# Mutations in a nanobody designed against a CBS domain-containing protein

Target, a CBS domain-containing protein from Pseudomonadota: MLRSMLVKDYMIGDQLAFTPATNLLKAVHKLLEHRLSGAPVVDENARLIGFLSEKDCLKAALDASYFRSEEGLVRDFMSTDVVAVSTDATLIDAIQIFVSSSFSRLPVVEGARLVGQISRHDILKGLERLR

Starting nanobody (numbered sequentially, not by an antibody scheme): QVQLVETGGGLVQAGGSLRLSCAASGNFIELFTMGWYRQAPGKQRELVAAISLIGRPNYADSVQGRFTISRDNAKNAVYLQMNSLTPEDTAVYFCNAELPGSLLWSGERDYWGQGTQVTVSS

Folding the sequences together gives this model.
């Protein structure tokens, strides 16, 4: 039963994402507003190219030139070292990743296109409904 | 970017033991399937042992029962305990990290160490 379940069937398709040109302070505001520890960064074709975390934003706060100028952009501080899971991945694949790592959520991609996210919460909620 | 460094190789007499270590550095090491491969002169590189991200090992038939693979994600390290060695185990041993097909990552899907020589004398 779990072996036939796919990430795309449990993912959430609507999520906060930034562009590289997004103003960093506006991005910080959005993270706080949505109570998120980070969000993916996409290009003009919705391709996943980075991730901006609260940690990245805190590192930027130590850089007085960007903080004082208010000119910092997401691309100046985002991580380009991004992990995502495929829409065609099994739910078991996602569970194994979450139990083996500190990730609470992962971007979901179709090819390179960001199409959603999947979290430990989404999986548990879906499994509870199968009872 | 992932880098892998093997240690623990050397010369040992038949029937002896060695423990190989692989130190991994880089991001997301815990997500990789880690493994040991070996290559004897004039032969193709062959799998010796692999261990999945959840810690499930698998072994080549020729080493089953004699070798034990383990991983320590807190140290980003992988180990191969090699017991009851025979001259047929003589080879260069390589550490490998392979990204599961379910994942997309900006780095490479496969990484290899430089290798460490294991020589078993009769």
């Amino acid at each position: 039963m779990l072996r036939s379940m796919l990430v795309k069937d449990y993912m959430i398709g609507d999520q906060l994402a930034f562009t590289p040109a997004t103003n960093l302070l506006k991005a910080v505001h959005k993270l706080l507003e949505h109570r998120l520890s980070g969000a993916p960064v996409v290009d003009e074709n919705a391709r996943l190219i980075g991730f901006l975390s609260e940690k990245d934003c805190l590192k930027a706060a130590l850089d007085a030139s960007y903080f004082r100028s208010e000119e910092g952009l997401v691309r100046d501080f985002m991580s380009t070292d991004v992990v995502a899971v495929s829409t065609d991945a099994t739910l078991i694949d996602a569970i194994q990743i979450f139990v083996s790592s500190s990730f609470s959520r992962l971007p979901v991609v179709e090819g390179a296109r960001l199409v959603g996210q999947i979290s430990r919460h989404d999986i548990l909620k879906g499994l509870e409904r199968l009872r | 970017q992932v880098q892998l460094v093997e240690t623990g190789g050397g010369l040992v007499q038949a029937g002896g033991s060695l423990r190989l270590s692989c130190a991994a550095s880089g991001n997301f090491i815990e997500l990789f399937t880690m493994g040991w491969y070996r290559q004897a002169p004039g032969k193709q590189r062959e799998l010796v042992a692999a261990i999945s991200l959840i810690g499930r090992p698998n072994y080549a038939d020729s080493v089953q029962g004699r070798f034990t693979i383990s991983r320590d994600n807190a140290k980003n390290a992988v180990y191969l305990q090699m017991n009851s060695l025979t001259p047929e185990d003589t080879a260069v041993y390589f550490c490998n990290a392979e990204l599961p097909g379910s994942l997309l990552w900006s780095g490479e899907r496969d990484y290899w160490g430089q290798g460490t020589q294991v020589t078993v004398s009769s």

All structures and binding effects here are predictions, not measurements, and may be mistaken.

## CDR contacts with the target's strands and helix

The first mutant, L104G, removes a CDR3 leucine that rests against target Val109 and forms a backbone hydrogen bond with target Ala84. Predicted binding is weaker than for the starting design. Glycine keeps the backbone bond but loses the Val109 contact, and binder Trp105 loses its hydrogen bond to target Asp81. Backbone pairing alone seems to be only part of what this position offers.

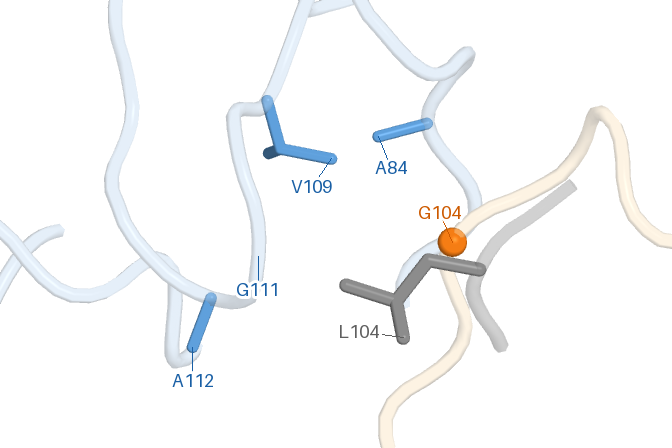
L104G beside target Ala84, Val109, Gly111 and Ala112, with the old side chain in gray, the new one in orange and the target in blue. These views use one predicted model apiece and draw its polar contacts as dashes; the text counts only contacts that most of the models share.

L53F enlarges a CDR2 leucine lying against Gln96, Ile97 and Ser100 of a target helix. The mutant underperforms the starting design by a wide margin in silico. It cannot be placed reliably on the target, perhaps because the rigid ring does not fit where leucine does.

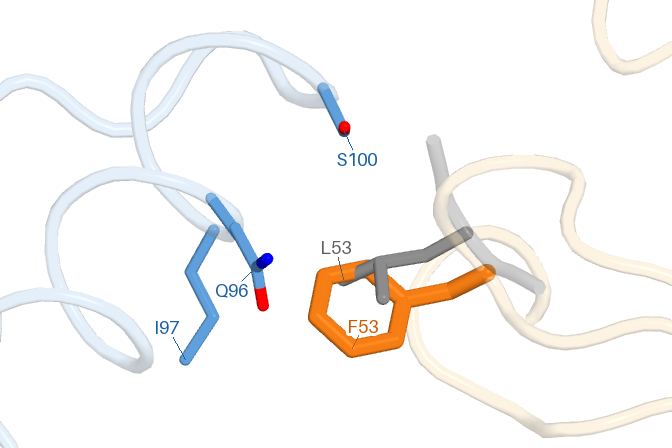
L53F with target Gln96, Ile97 and Ser100.

F28Y/L31K/L104F alters two loops. In CDR1, Phe28 contacts target Asp81, Val83 and Phe103, and Leu31 contacts Val83; in CDR3, Leu104 meets target Ala84 and Val109. The mutant is a much poorer predicted binder than the starting design. No dependable complex emerges, and the loss cannot be assigned to any one mutation.

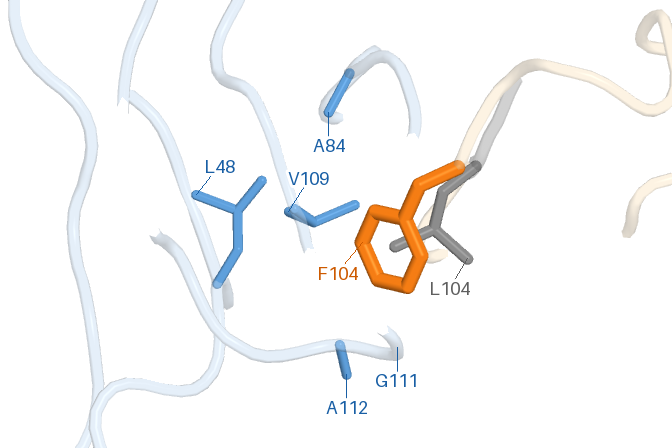
L104F with target Leu48, Ala84, Val109, Gly111 and Ala112.

L104Y puts tyrosine in place of the same leucine, whose side chain touches only target Val109. The modelled interface improves, and this mutant becomes the best design so far. Tyr104 retains the backbone bond and spreads across target Leu48, Ala84, Val109 and Ala112, while binder Ser106 gains a hydrogen bond to the backbone of target Val82. The ring probably helps by covering a nonpolar patch that leucine only partly reaches.

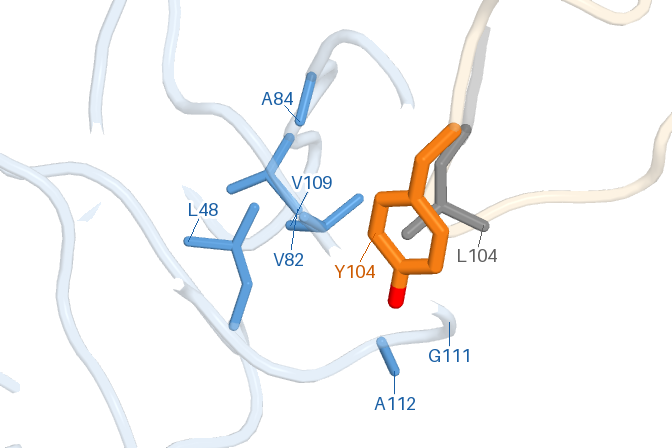
L104Y with target Leu48, Val82, Ala84, Val109, Gly111 and Ala112.

On this background, L53S shortens the CDR2 leucine, which now contacts target Ile97 and Ser100 and hydrogen bonds to Ser100 through its backbone. Predicted affinity is far lower. Serine only grazes Ser100, and a new contact between binder Leu31 and target Phe103 does not compensate. Together with L53F, this suggests that the helix calls for a medium-sized aliphatic side chain.

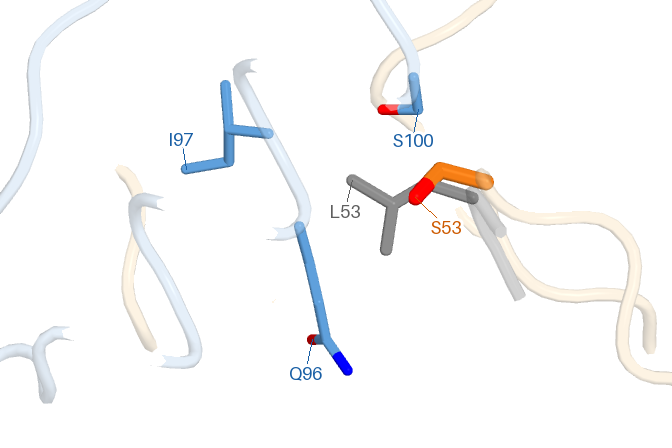
L53S with target Gln96, Ile97 and Ser100.

F28V/L31D/S106R replaces both CDR1 residues that contact target Val83, along with the CDR3 serine that hydrogen bonds to the backbone of target Thr80 and Val82. Predicted binding is much weaker than for the L104Y design, and the binder's position becomes uncertain. Lost aromatic surface, a charge beside Val83 or crowding at position 106 could each contribute.

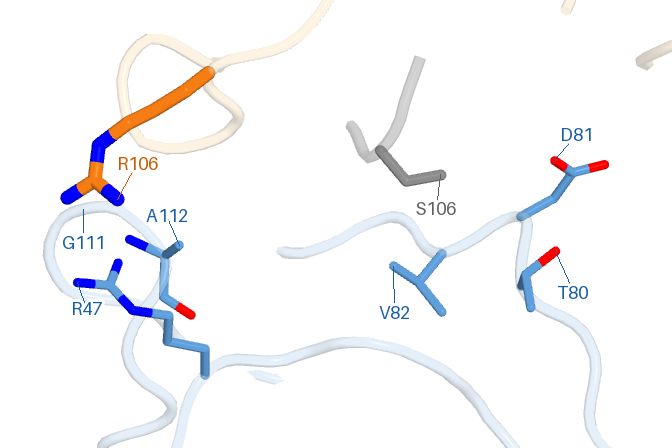
S106R, with the mutant laid onto the earlier design's pose, near target Arg47, Thr80, Asp81, Val82, Gly111 and Ala112.

L103Y changes a CDR3 leucine that sits against target Ile97. The mutant underperforms the best design so far in silico. Tyrosine still reaches Ile97 and adds contact with target Asp93, including a hydrogen bond to its backbone, and binder residues 53, 102 and 106 also gain contacts. These additions do not explain the decline, although the site may suit a smaller, wholly nonpolar group.

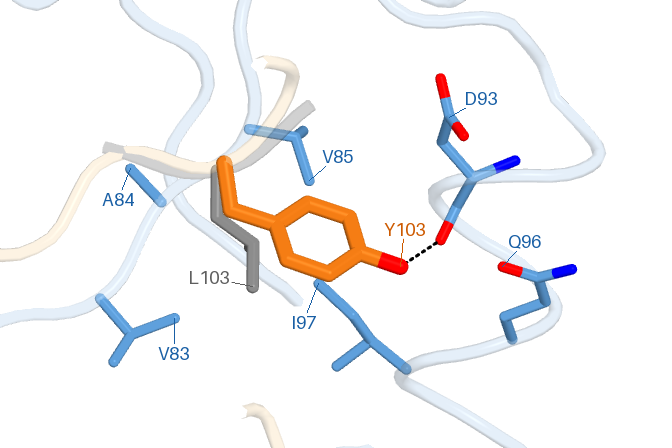
L103Y with target Val83, Ala84, Val85, Asp93, Gln96 and Ile97.

In I54R, arginine replaces the CDR2 isoleucine that leans on target Gln96. The modelled interface deteriorates sharply. Arg54 merely brushes target Gln96, Val99 and Ser100, and neighboring binder Leu53 loses its backbone hydrogen bond to Ser100. The long, charged side chain finds no acidic partner and appears to loosen the loop's hold on the helix.

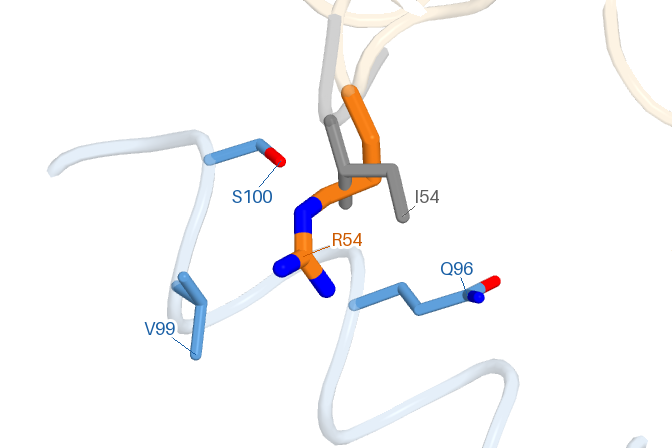
I54R with target Gln96, Val99 and Ser100.

## CDR3 and CDR1 along the target's Thr80–Ser86 segment

S102A/S106T/G107K changes three CDR3 residues. Ser102 pairs with the backbone of target Ser86 and touches Asp93, Ser106 bonds to the backbone of target Thr80 and Val82, and Gly107 has no lasting target contact. The mutant is a better predicted binder than the L104Y design, and all three mutations are carried forward.

Ala102 and Thr106 preserve the earlier interactions, and Thr106 adds packing against Val82. Lys107 hydrogen bonds to Thr80 and lies against target Asp81, while binder Leu31 loses its hold on target Val83. Extra packing and a positive charge near Asp81 are plausible benefits, but no mutant separates them.

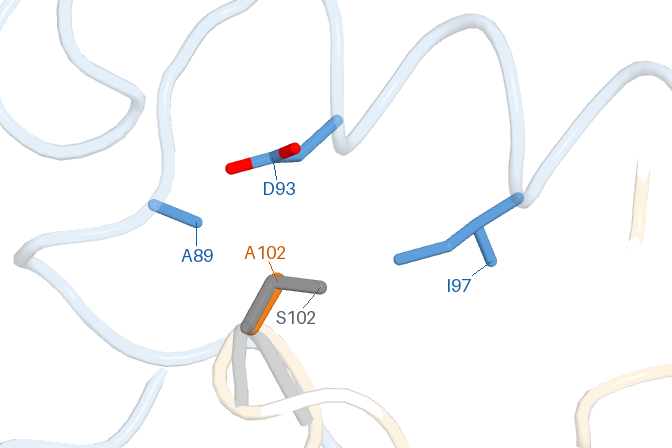
S102A with target Ala89, Asp93 and Ile97.

F28Y/L31G/K107F replaces that lysine, Phe28 (against target Asp81, Val83 and Phe103) and Leu31, which now only skims the target. Predicted affinity is far lower, with no reliable binding orientation. Both mutants containing F28Y fare badly, but each carries other changes, so the added hydroxyl cannot be singled out.

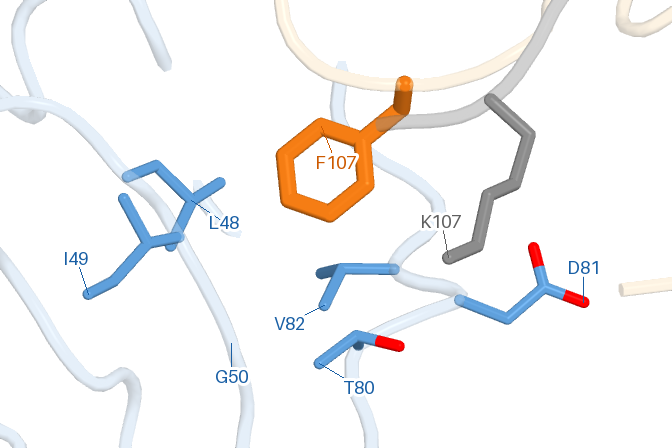
K107F with target Leu48, Ile49, Gly50, Thr80, Asp81 and Val82.

## Position 104 and the patch around target Val109

Y104S removes the ring that covers target Leu48, Ala84, Val109 and Ala112 and, in the best design so far, hydrogen bonds to the Leu48 backbone. The modelled interface deteriorates greatly. Serine keeps only the backbone bond and packing with Ala84. Around target Asp81, binder Lys107 gains a salt bridge, but Asn27 loses packing and Trp105 its hydrogen bond. Uncovering the nonpolar patch is the likely main cost.

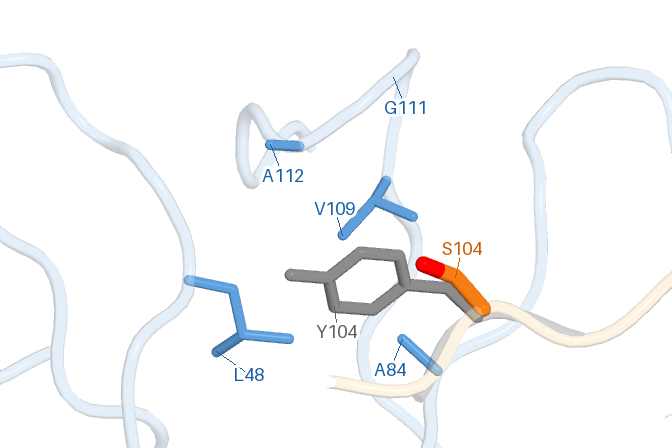
Y104S with target Leu48, Ala84, Val109, Gly111 and Ala112.

Y104W offers the same patch a larger ring in place of tyrosine. Predicted binding is about unchanged, and Tyr104 stays. Tryptophan covers the same target residues and hydrogen bonds to the backbone of Gly111 instead of Leu48. Binder Trp105 loses its contacts with target Asp81, while Lys107 forms a salt bridge there. Broad coverage seems to matter more than the particular side-chain hydrogen bond.

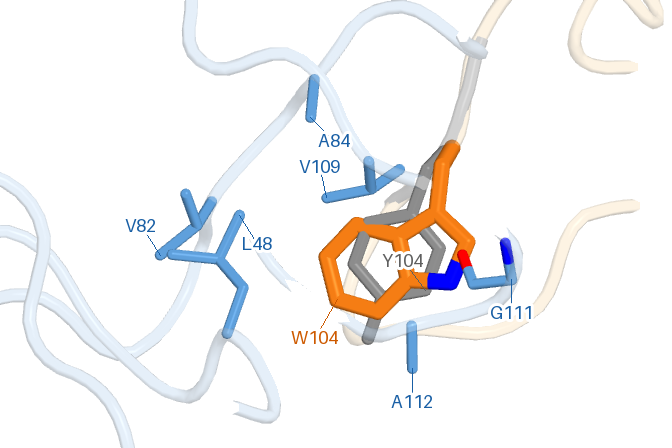
Y104W with target Leu48, Val82, Ala84, Val109, Gly111 and Ala112.

With Y104E, an acidic side chain takes the tyrosine's place over this patch. Predicted affinity is lower than for the best design so far. Glutamate keeps the Ala84 backbone bond and reaches Val109, but loses Leu48 and Ala112. Its carbon chain may supply some of the packing that serine cannot, though its charge has no evident partner.

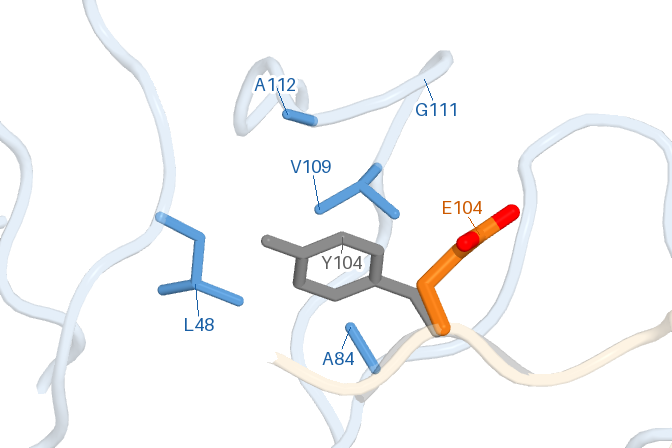
Y104E with target Leu48, Ala84, Val109, Gly111 and Ala112.

## CDR3 from target Asp81 to Ile97

W105R replaces a tryptophan that hydrogen bonds to target Asp81 and lies along Asp81, Val82 and Val83. The mutant outperforms the best design so far in silico and takes its place. Arg105 forms a salt bridge with Asp81 and still contacts Val83, a likely good match for an acidic residue near a nonpolar one. Elsewhere, binder Glu30 gains contact with target Ser101, Thr106 shifts its packing from target Val82 to Ile49, and Asn27 loses packing against Asp81.

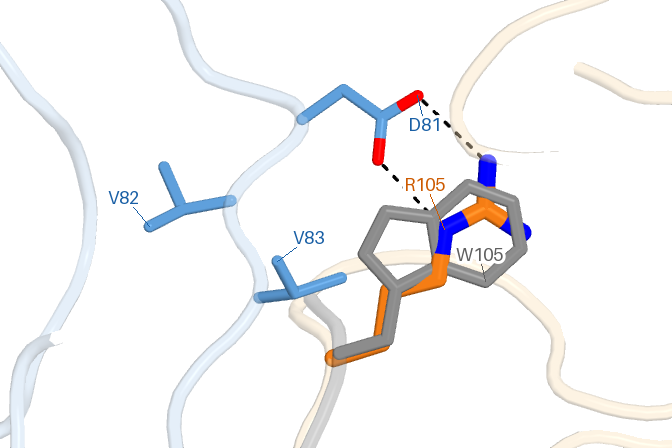
W105R with target Asp81, Val82 and Val83.

L103N substitutes a polar residue of similar size for the leucine against target Ile97. Relative to the W105R design, predicted binding is much weaker. Asparagine still touches Ile97, but binder Ala102 loses both its backbone bond to target Ser86 and its contact with Asp93. An amide on this nonpolar surface probably unsettles the adjoining backbone pairing.

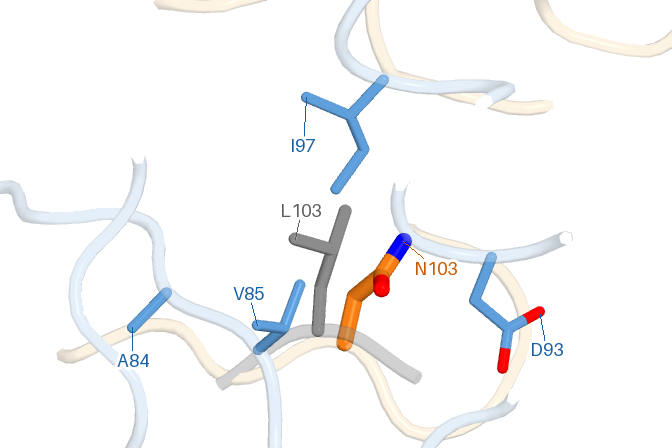
L103N with target Ala84, Val85, Asp93 and Ile97.

Y104L restores the original leucine in place of the tyrosine spanning target Leu48, Ala84, Val109 and Ala112. The result is a far poorer predicted binder. The Ala84 backbone bond survives, but side-chain contact shrinks to Val109. Since even glutamate costs less, albeit on a different background, hydrophobicity alone does not seem to account for the ring's advantage.

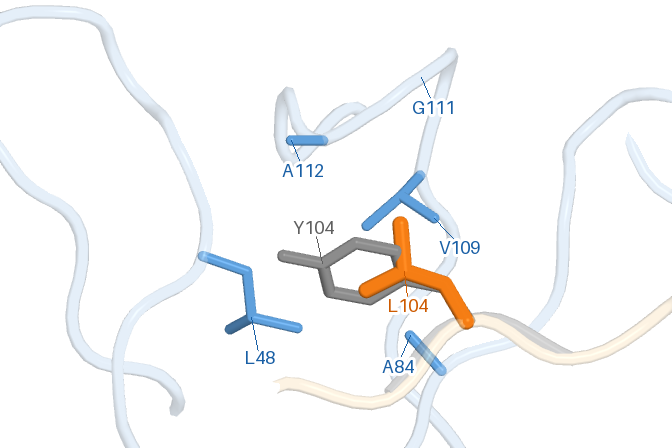
Y104L with target Leu48, Ala84, Val109, Gly111 and Ala112.

L31F/R105K/T106L changes the lightly engaged Leu31, the arginine paired with target Asp81, and the threonine that touches target Ile49 and bonds to the Thr80 and Val82 backbone. The mutant underperforms severely in silico and has no well-defined binding mode. Lysine keeps the positive charge, whereas leucine removes a hydrogen-bonding hydroxyl, but the individual effects remain unresolved.

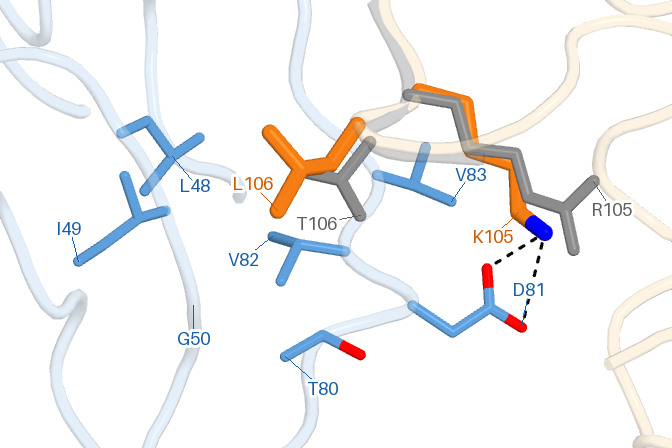
R105K/T106L with target Leu48, Ile49, Gly50, Thr80, Asp81, Val82 and Val83.

## What the predictions favor

The best design overall carries S102A/L104Y/W105R/S106T/G107K. It has a confidently modelled interface and is a far better predicted binder than the starting nanobody.

Its sequence is: QVQLVETGGGLVQAGGSLRLSCAASGNFIELFTMGWYRQAPGKQRELVAAISLIGRPNYADSVQGRFTISRDNAKNAVYLQMNSLTPEDTAVYFCNAELPGALYRTKERDYWGQGTQVTVSS

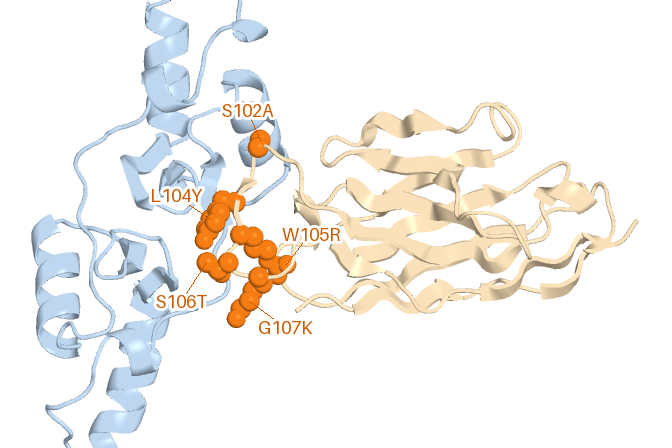
The whole final complex, with the target in pale blue, the binder in pale orange and side chains that differ from the start as orange spheres.

The predictions favor a CDR3 whose positions 102, 104 and 106 pair with the backbone of target Ser86, Ala84 and Val82. Position 104 does best with tyrosine or tryptophan over target Leu48, Val109 and Ala112, and position 105 with arginine facing target Asp81. Ala102, Thr106 and Lys107 are supported only as a group. Against the target helix, the models prefer leucine at 53 and 103, both on Ile97, and isoleucine at 54, on Gln96. Binder Phe28 contacts target Val83 and Phe103 in the final design, but is never mutated alone.

The predictions argue against small, aliphatic or acidic residues at 104, the aromatic or polar replacements tried at 53 and 103, and arginine at 54. Every mutant combining CDR1 and CDR3 changes also fares much worse in silico, though the responsible mutations are unknown.